# Mutating a helical minibinder against an archaeal protease

The target is an archaeal beta-barrel assembly-enhancing protease, or possibly one domain of it: MGKAPKDEDTPGYWLKLGNALANSGRYEEAANALDRTIELDSNNTESWNNRGIVLSVLKRNKEAIQSFEKATSIDPRNAEAWYNRGIVFCSLERYEDAVESLEKALEIDPQSAIAWHNKGVALKLLGRDTEARIAFACAGRIGMS

The starting binder has 72 residues: MKAFKKKLKKLLKEVKSFMKKNGFYDEDYKYIDDLIDDLLKNKDENMSFYDYEKLYSSFKFFLKFLKKEAKK

The site is largely helical. The binder's third helix runs across it from target Asn19 to Leu125, while its second helix and the preceding loop lie near target His117 and Phe136. Every structure and binding outcome here comes from computation, not experiment. Mutated residues belong to the binder, and the partners they touch belong to the target.

## 1. Phe49Val, Leu55Tyr and Phe62Met

All three positions lie in helix 3. Phe49 rests against target Ala22, Asn23, Tyr27, Ile53 and Val57, Leu55 grazes Ile114, and Phe62 covers His117 and Val121. Within the binder, these changes greatly decrease predicted affinity. Tyr55 settles onto Ile114, but Val49 keeps only Ala22 and Asn23, and Met62 only His117. Removing two aromatic rings probably leaves hydrophobic surface uncovered.

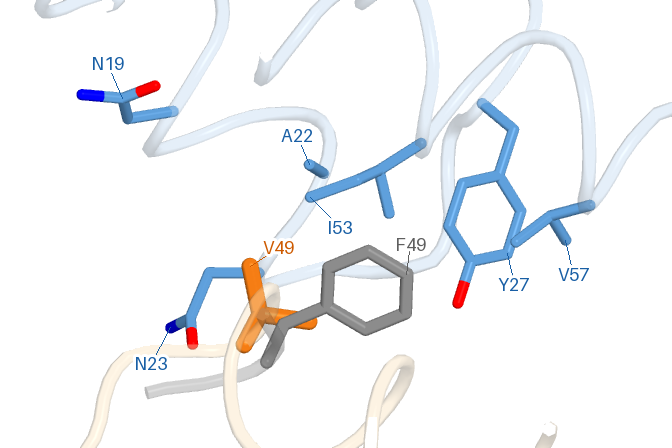
Phe49Val near target Ala22, Asn23, Tyr27 and Ile53, with the old side chain gray, the new one orange and target residues blue. The close-ups each come from a single predicted structure, whose polar contacts are dashed; the text goes by what most predictions agree on, which may be fewer bonds.

## 2. Phe4Leu and Lys68Pro

Phe4, in helix 1, leans on target Asn23, and Lys68, in helix 3, brushes Leu125. The pair is predicted to impair binding severely. No reliable placement emerges for the mutant. Proline lacks a backbone amide hydrogen and may disrupt the end of helix 3.

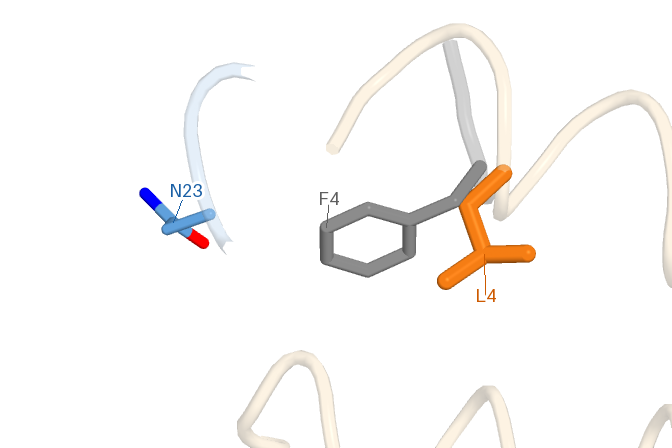
Phe4Leu beside target Asn23.

## 3. Tyr29Ile, Tyr31Leu and Tyr50Leu

Loop residue Tyr29 touches target Phe136. Tyr31, in helix 2, hydrogen-bonds to His117 and lies over Ala139 and Gly140, while Tyr50, in helix 3, bonds to Asn19 and contacts Asn50 and Ile53. The computed binding verdict is much worsened. The complex cannot be placed with confidence, plausibly because aliphatic side chains replace neither the flat rings nor their hydroxyls.

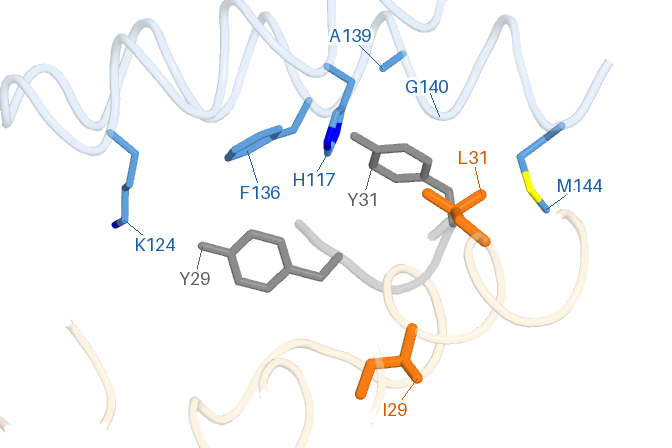
Tyr31Leu and Tyr29Ile, overlaid on the earlier pose, near target His117, Phe136 and Ala139.

## 4. Phe4Tyr and Tyr50Ile

Phe4 contacts target Asn23, and Tyr50 spans Asn19, Asn50 and Ile53. According to the structural model, this mutant binds far more weakly. Tyr4 retains Asn23, but Ile50 reaches only target Ile53. The lost hydrogen bond to Asn19 and reduced coverage may explain the decline.

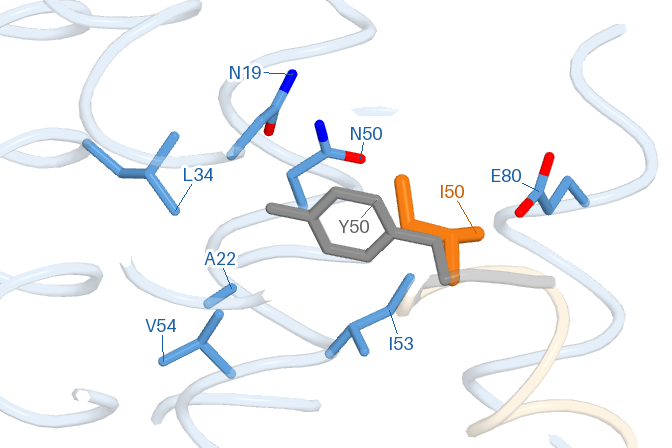
Tyr50Ile among target Asn19, Asn50 and Ile53.

## 5. Phe49Leu and Lys64Glu

Phe49 occupies the patch around target Ala22 and Ile53, and Lys64, farther along helix 3, forms a salt bridge with Glu93. These changes sharply decrease the binder's expected affinity. The model finds no dependable pose. Glu64 would face a like charge and leucine offers less surface than phenylalanine, so either could be responsible.

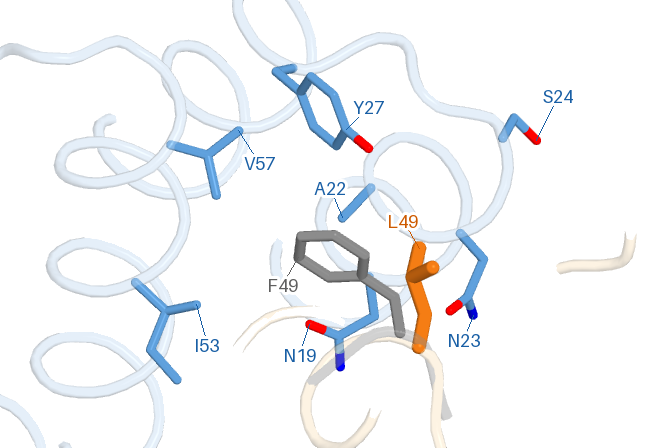
Phe49Leu, overlaid on the earlier pose, near target Ala22, Asn23 and Ile53.

## 6. Phe4Asn, Phe61His and Glu69His

Phe4 touches target Asn23. In helix 3, Phe61 sits among Cys90, Tyr95, Val121 and Leu125, and Glu69 skims Lys124. The combination is predicted to impair binding greatly. Asn4 and His69 make no lasting contact. His61 hydrogen-bonds to Tyr95 and the Cys90 backbone but leaves Val121 and Leu125, suggesting that polar bonds compensate poorly for lost packing here.

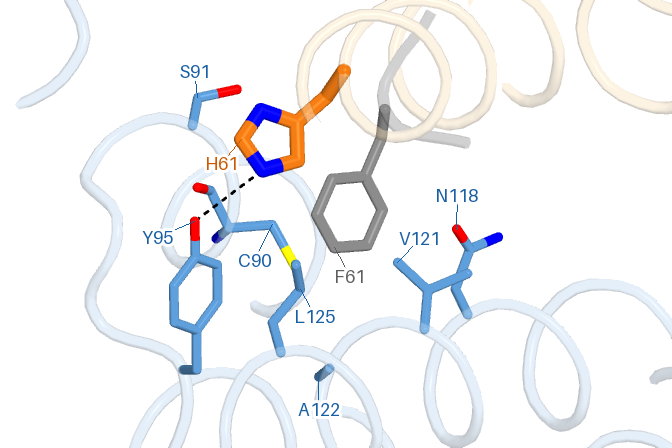
Phe61His among target Cys90, Tyr95, Val121 and Leu125.

## 7. Met1Tyr, Tyr50Trp and Lys68Trp

The terminal Met1 and Lys68 lightly touch target Asn23 and Leu125, respectively, and Tyr50 bonds to Asn19. The modelled verdict is a large loss of binding. Tyr1 and Trp68 press against those same partners, and Trp50 adds Ala22 and Val54. However, the Asn19 bond disappears, as do binder Phe49's backbone bond to Asn23 and Phe4's contact with it. The added bulk may displace neighbouring interactions.

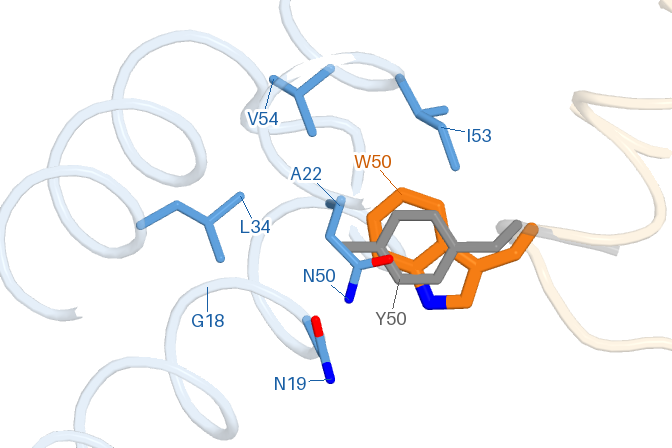
Tyr50Trp near target Asn19, Ala22, Ile53 and Val54.

## 8. Ile32Met, Tyr50Trp and Phe61Gln

Ile32, in helix 2, meets target His117, Tyr50 bonds to Asn19, and Phe61 fills the pocket beside Val121. The structural model indicates a steep decrease in binding. Met32 keeps His117 and Trp50 again spreads widely, but Gln61 touches only Cys90 and Ser91. As with histidine, a polar residue seems ill suited to this largely hydrophobic pocket.

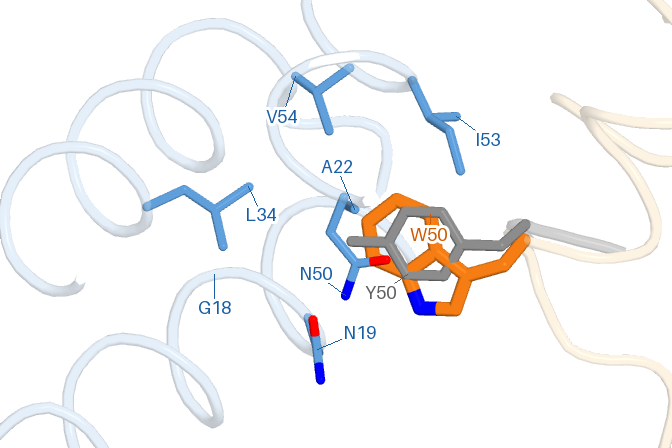
Tyr50Trp beside target Asn19, Asn50 and Ile53.

## 9. Asp28Ser, Tyr29Phe and Lys68Glu

Loop residues Asp28 and Tyr29 both contact target Phe136, and Asp28 forms a salt bridge with Arg133. Lys68 grazes Leu125. Within the binder, these changes greatly lower computed affinity. Phe29 and Glu68 preserve the old contacts, whereas Ser28 hardly reaches Arg133. Losing the acidic partner for that arginine is a plausible cause, though it is not tested alone.

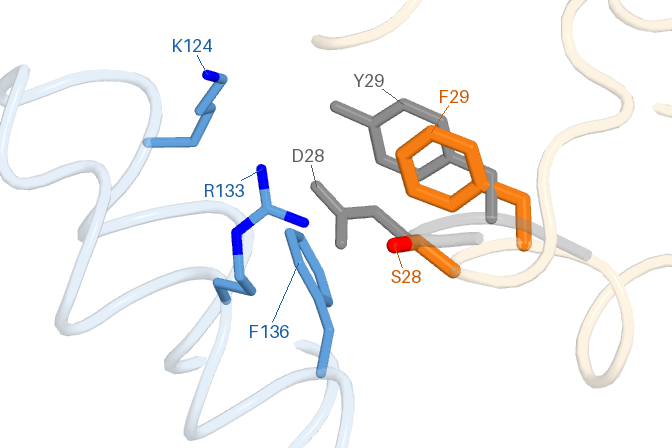
Asp28Ser and Tyr29Phe near target Arg133 and Phe136.

## 10. Asp34Tyr and Phe49Trp

Asp34, in helix 2, has no stable target contact, while Phe49 covers the patch around Ala22 and Ile53. The pair probably improves binding, by the model's prediction, and this mutant becomes the running best. Tyr34 reaches target Met144. Trp49 gives up Val57 and the Asn23 backbone bond but extends to Asn50 and Val54, and hydrogen-bonds to Asn19 in place of binder Tyr50. Broader aromatic coverage at either position may account for the gain.

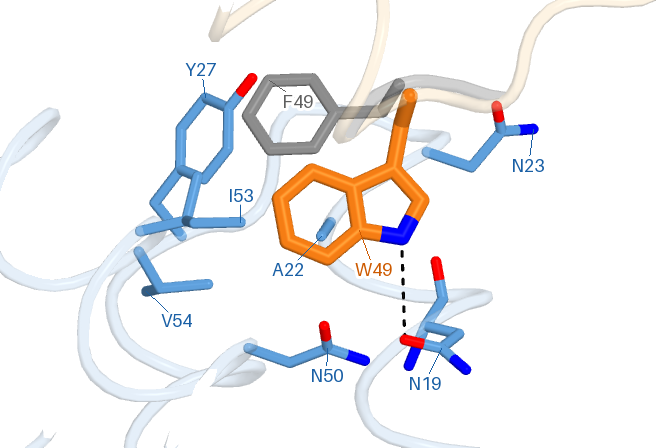
Phe49Trp among target Asn19, Ala22, Ile53 and Val54.

## 11. Met1Lys and Lys54Ser

Met1 brushes target Asn23, and Lys54, in helix 3, now forms a salt bridge with Glu80. The predicted verdict against the new running best is much worsened. Lys1 remains peripheral, and Ser54 hydrogen-bonds to Asn84. Glu80 loses its positive partner and the binder's loop slips off Phe136, both of which may contribute.

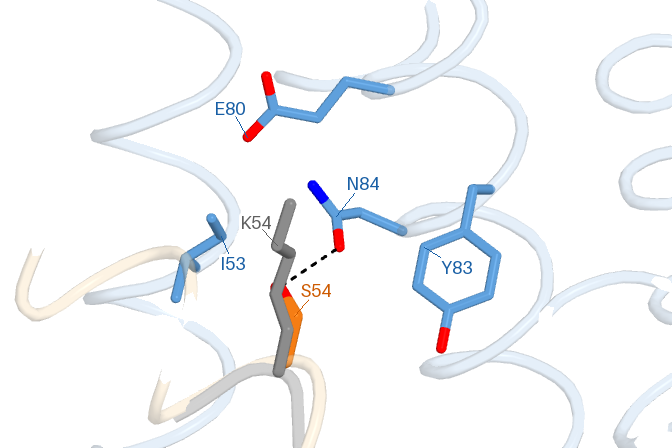
Lys54Ser near target Glu80, Tyr83 and Asn84.

## 12. Tyr29Gly, Lys64Thr and Phe65Arg

Tyr29 contacts target Phe136, Lys64 pairs with Glu93, and Phe65, in helix 3, covers Val121, Lys124 and Leu125. According to the structural model, binding decreases drastically. No trustworthy pose remains. The mutations remove two rings and a salt bridge, and Arg65 would presumably put positive charge beside target Lys124.

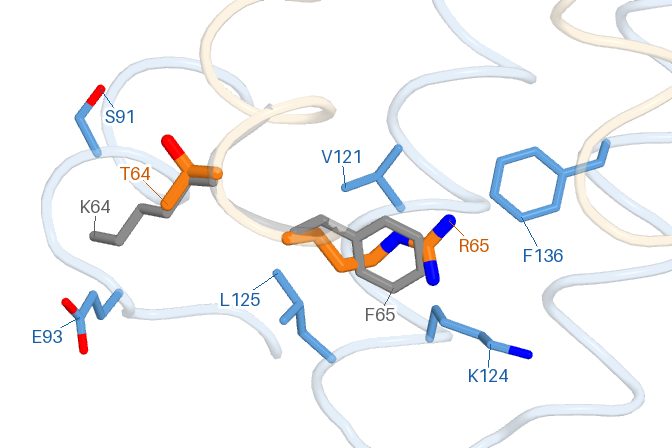
Phe65Arg and Lys64Thr near target Glu93, Val121, Lys124 and Leu125.

## 13. Lys43Glu, Trp49Phe and Tyr50Lys

Loop residue Lys43 has no lasting target contact, Trp49 covers the Ala22 patch, and Tyr50 now only skims Asn50 and Ile53. These changes leave predicted affinity about the same, and none is kept. Glu43 stays clear of the target, and Phe49 covers less but regains the Asn23 backbone bond. Lys50 takes over the Glu80 salt bridge from binder Lys54, so gains and losses may cancel.

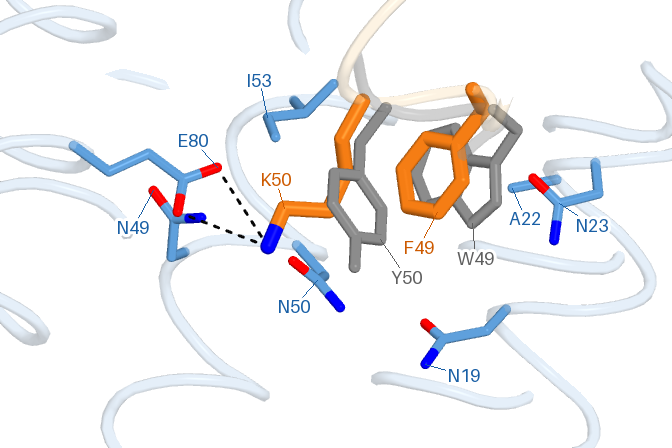
Trp49Phe and Tyr50Lys near target Ala22, Asn23, Ile53 and Glu80.

## 14. Phe61Ile and Glu69Gln

Phe61 contacts target Cys90, Tyr95, Val121, Ala122 and Leu125, while Glu69 grazes Lys124. The pair is expected to impair binding severely. The mutant has no convincing placement. Isoleucine is hydrophobic, but its branch close to the backbone may fit this pocket badly.

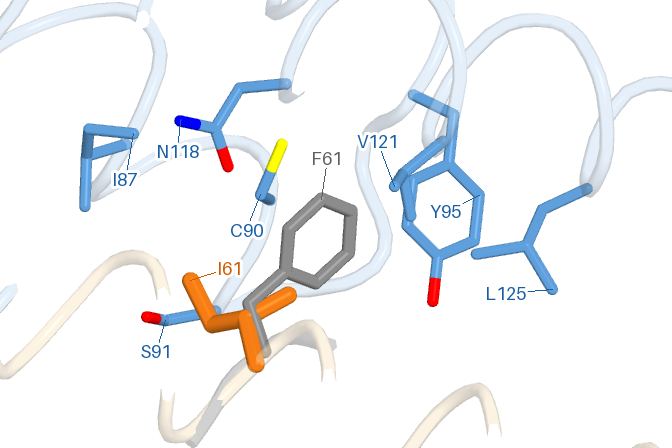
Phe61Ile among target Cys90, Tyr95, Val121 and Leu125.

## 15. Asp28Glu and Glu53Gln

Asp28 lies against target Phe136, and Glu53, in helix 3, hydrogen-bonds to Tyr27 and touches Val57. The computed binding verdict is worsened. Glu28 keeps Phe136, while Gln53 gains target Ile53 but loses the Tyr27 bond. Helix 2 also rearranges its contacts, and these modest changes offer no clear explanation.

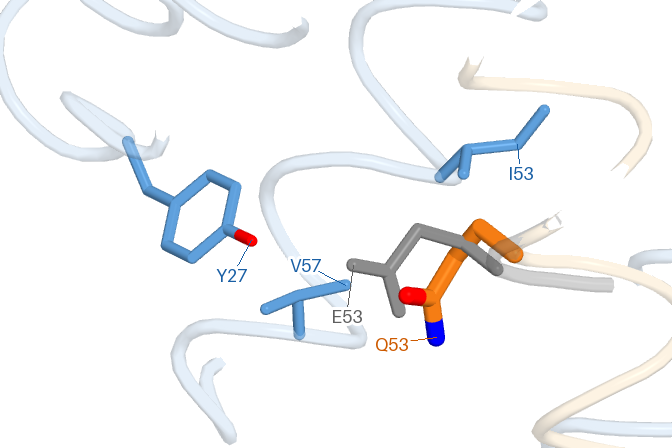
Glu53Gln beside target Tyr27, Ile53 and Val57.

## 16. Phe4Met, Lys41Asp and Tyr50Lys

Phe4 rests on target Asn23 and Tyr27, Lys41 in helix 2 has no steady partner, and Tyr50 brushes Asn50 and Ile53. According to the structural model, the combination decreases binding. Met4 keeps both contacts, Asp41 makes none, and Lys50 hydrogen-bonds to target Asn50 without pairing with Glu80. Binder Lys30 leaves Met144, but the contacts reveal no definite cause.

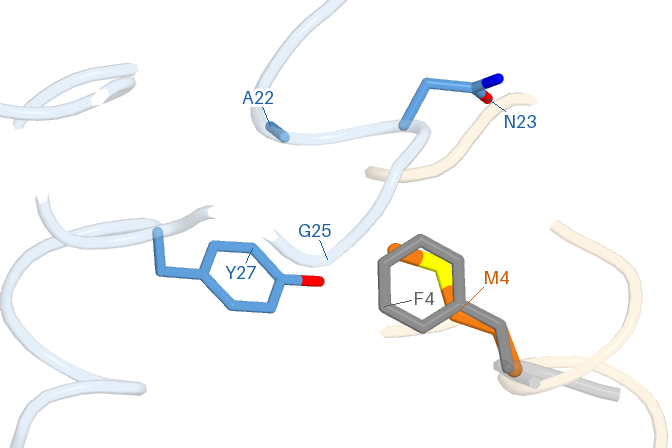
Phe4Met near target Asn23 and Tyr27.

## 17. Phe4Met, Tyr50Lys and Glu53Ile

Phe4 contacts target Asn23 and Tyr27, Tyr50 skims Asn50 and Ile53, and Glu53 bonds to Tyr27 beside Val57. Within the binder, these changes increase predicted affinity, and all three enter the running best. Met4 merely grazes Tyr27, while Lys50 bonds to Asn50 and replaces binder Lys54 as Glu80's partner. The new isoleucine nestles against target Tyr27, Ile53 and Val57, a nonpolar surface that probably suits it better than it suits glutamate. Comparison with mutant 16 points toward Glu53Ile, although that mutant also carries Lys41Asp.

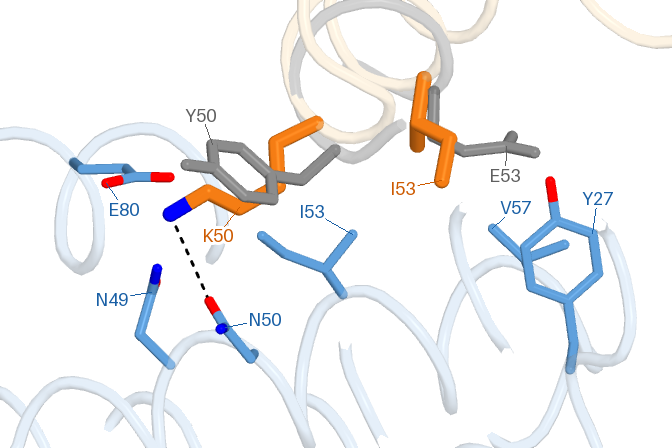
Glu53Ile and Tyr50Lys near target Tyr27, Asn50, Ile53, Val57 and Glu80.

## 18. Ile32Ala and Phe61Leu

Ile32 touches target His117, and Phe61 fills the pocket between Cys90 and Leu125. The pair is predicted to make little difference to binding and is not retained. Ala32 almost loses His117, while Leu61 holds Cys90 and Val121. Leucine branches farther from the backbone than isoleucine, which may let it occupy the pocket's centre.

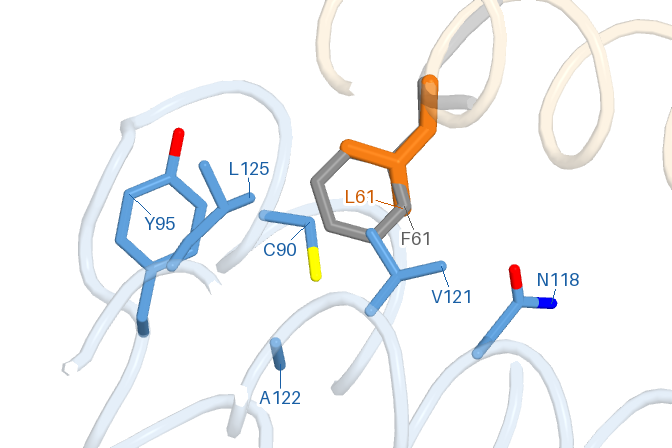
Phe61Leu among target Cys90, Tyr95, Val121 and Leu125.

## 19. Lys30Ser, Trp49Phe and Phe61Leu

Lys30, in helix 2, touches target Met144, Trp49 covers the Ala22 patch, and Phe61 occupies the Val121 pocket. The modelled verdict is roughly steady, so the running best stands. Ser30 keeps Met144, Phe49 trades Val54 for the Asn23 backbone bond, and Leu61 again holds Cys90 and Val121. The central packing apparently survives these smaller side chains.

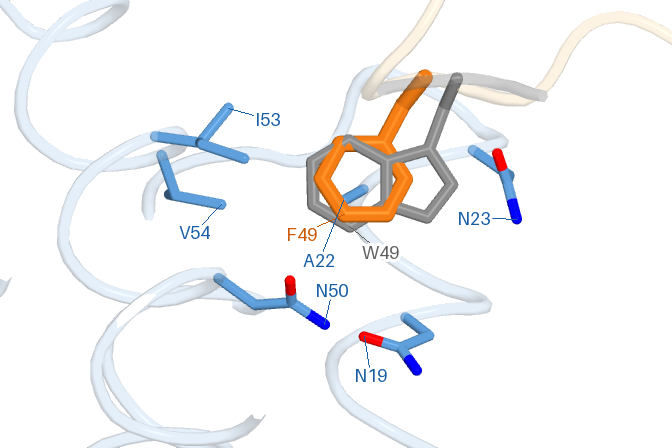
Trp49Phe near target Asn19, Ala22, Asn23 and Ile53.

## What the predictions favor

The best design is mutant 17, which carries Phe4Met, Asp34Tyr, Phe49Trp, Tyr50Lys and Glu53Ile. Its interface is modelled with confidence, and it is predicted to bind far better than the starting binder.

Its sequence is: MKAMKKKLKKLLKEVKSFMKKNGFYDEDYKYIDYLIDDLLKNKDENMSWKDYIKLYSSFKFFLKFLKKEAKK

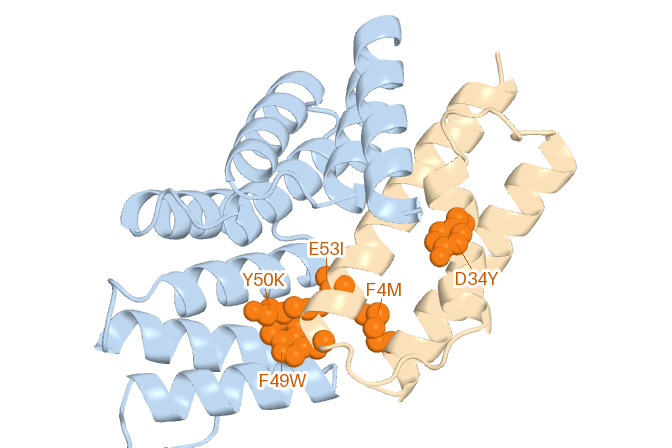
The final complex, with the target pale blue, the binder pale orange and side chains that differ from the start as orange spheres.

Because mutations always come in groups, these positional preferences are inferences. The predictions favor a hydrophobic face along binder helix 3: tryptophan or phenylalanine at 49 over target Ala22 and Ile53, isoleucine at 53 against Tyr27 and Val57, and phenylalanine or leucine at 61 between Cys90 and Val121. Binder Phe62 and Phe65 extend this face, while Tyr29, Tyr31 and Tyr34 cover the target from His117 to Met144.

Complementary charges flank the packing, with binder Asp28 facing Arg133, Lys64 facing Glu93, and a lysine at 50 or 54 facing Glu80. Binder positions 30 and 32 appear to tolerate smaller residues. The predictions argue against aliphatic residues at 49, tryptophan or branched aliphatics at 50, polar residues or isoleucine at 61, proline in helix 3, and leaving the flanking target charges without partners.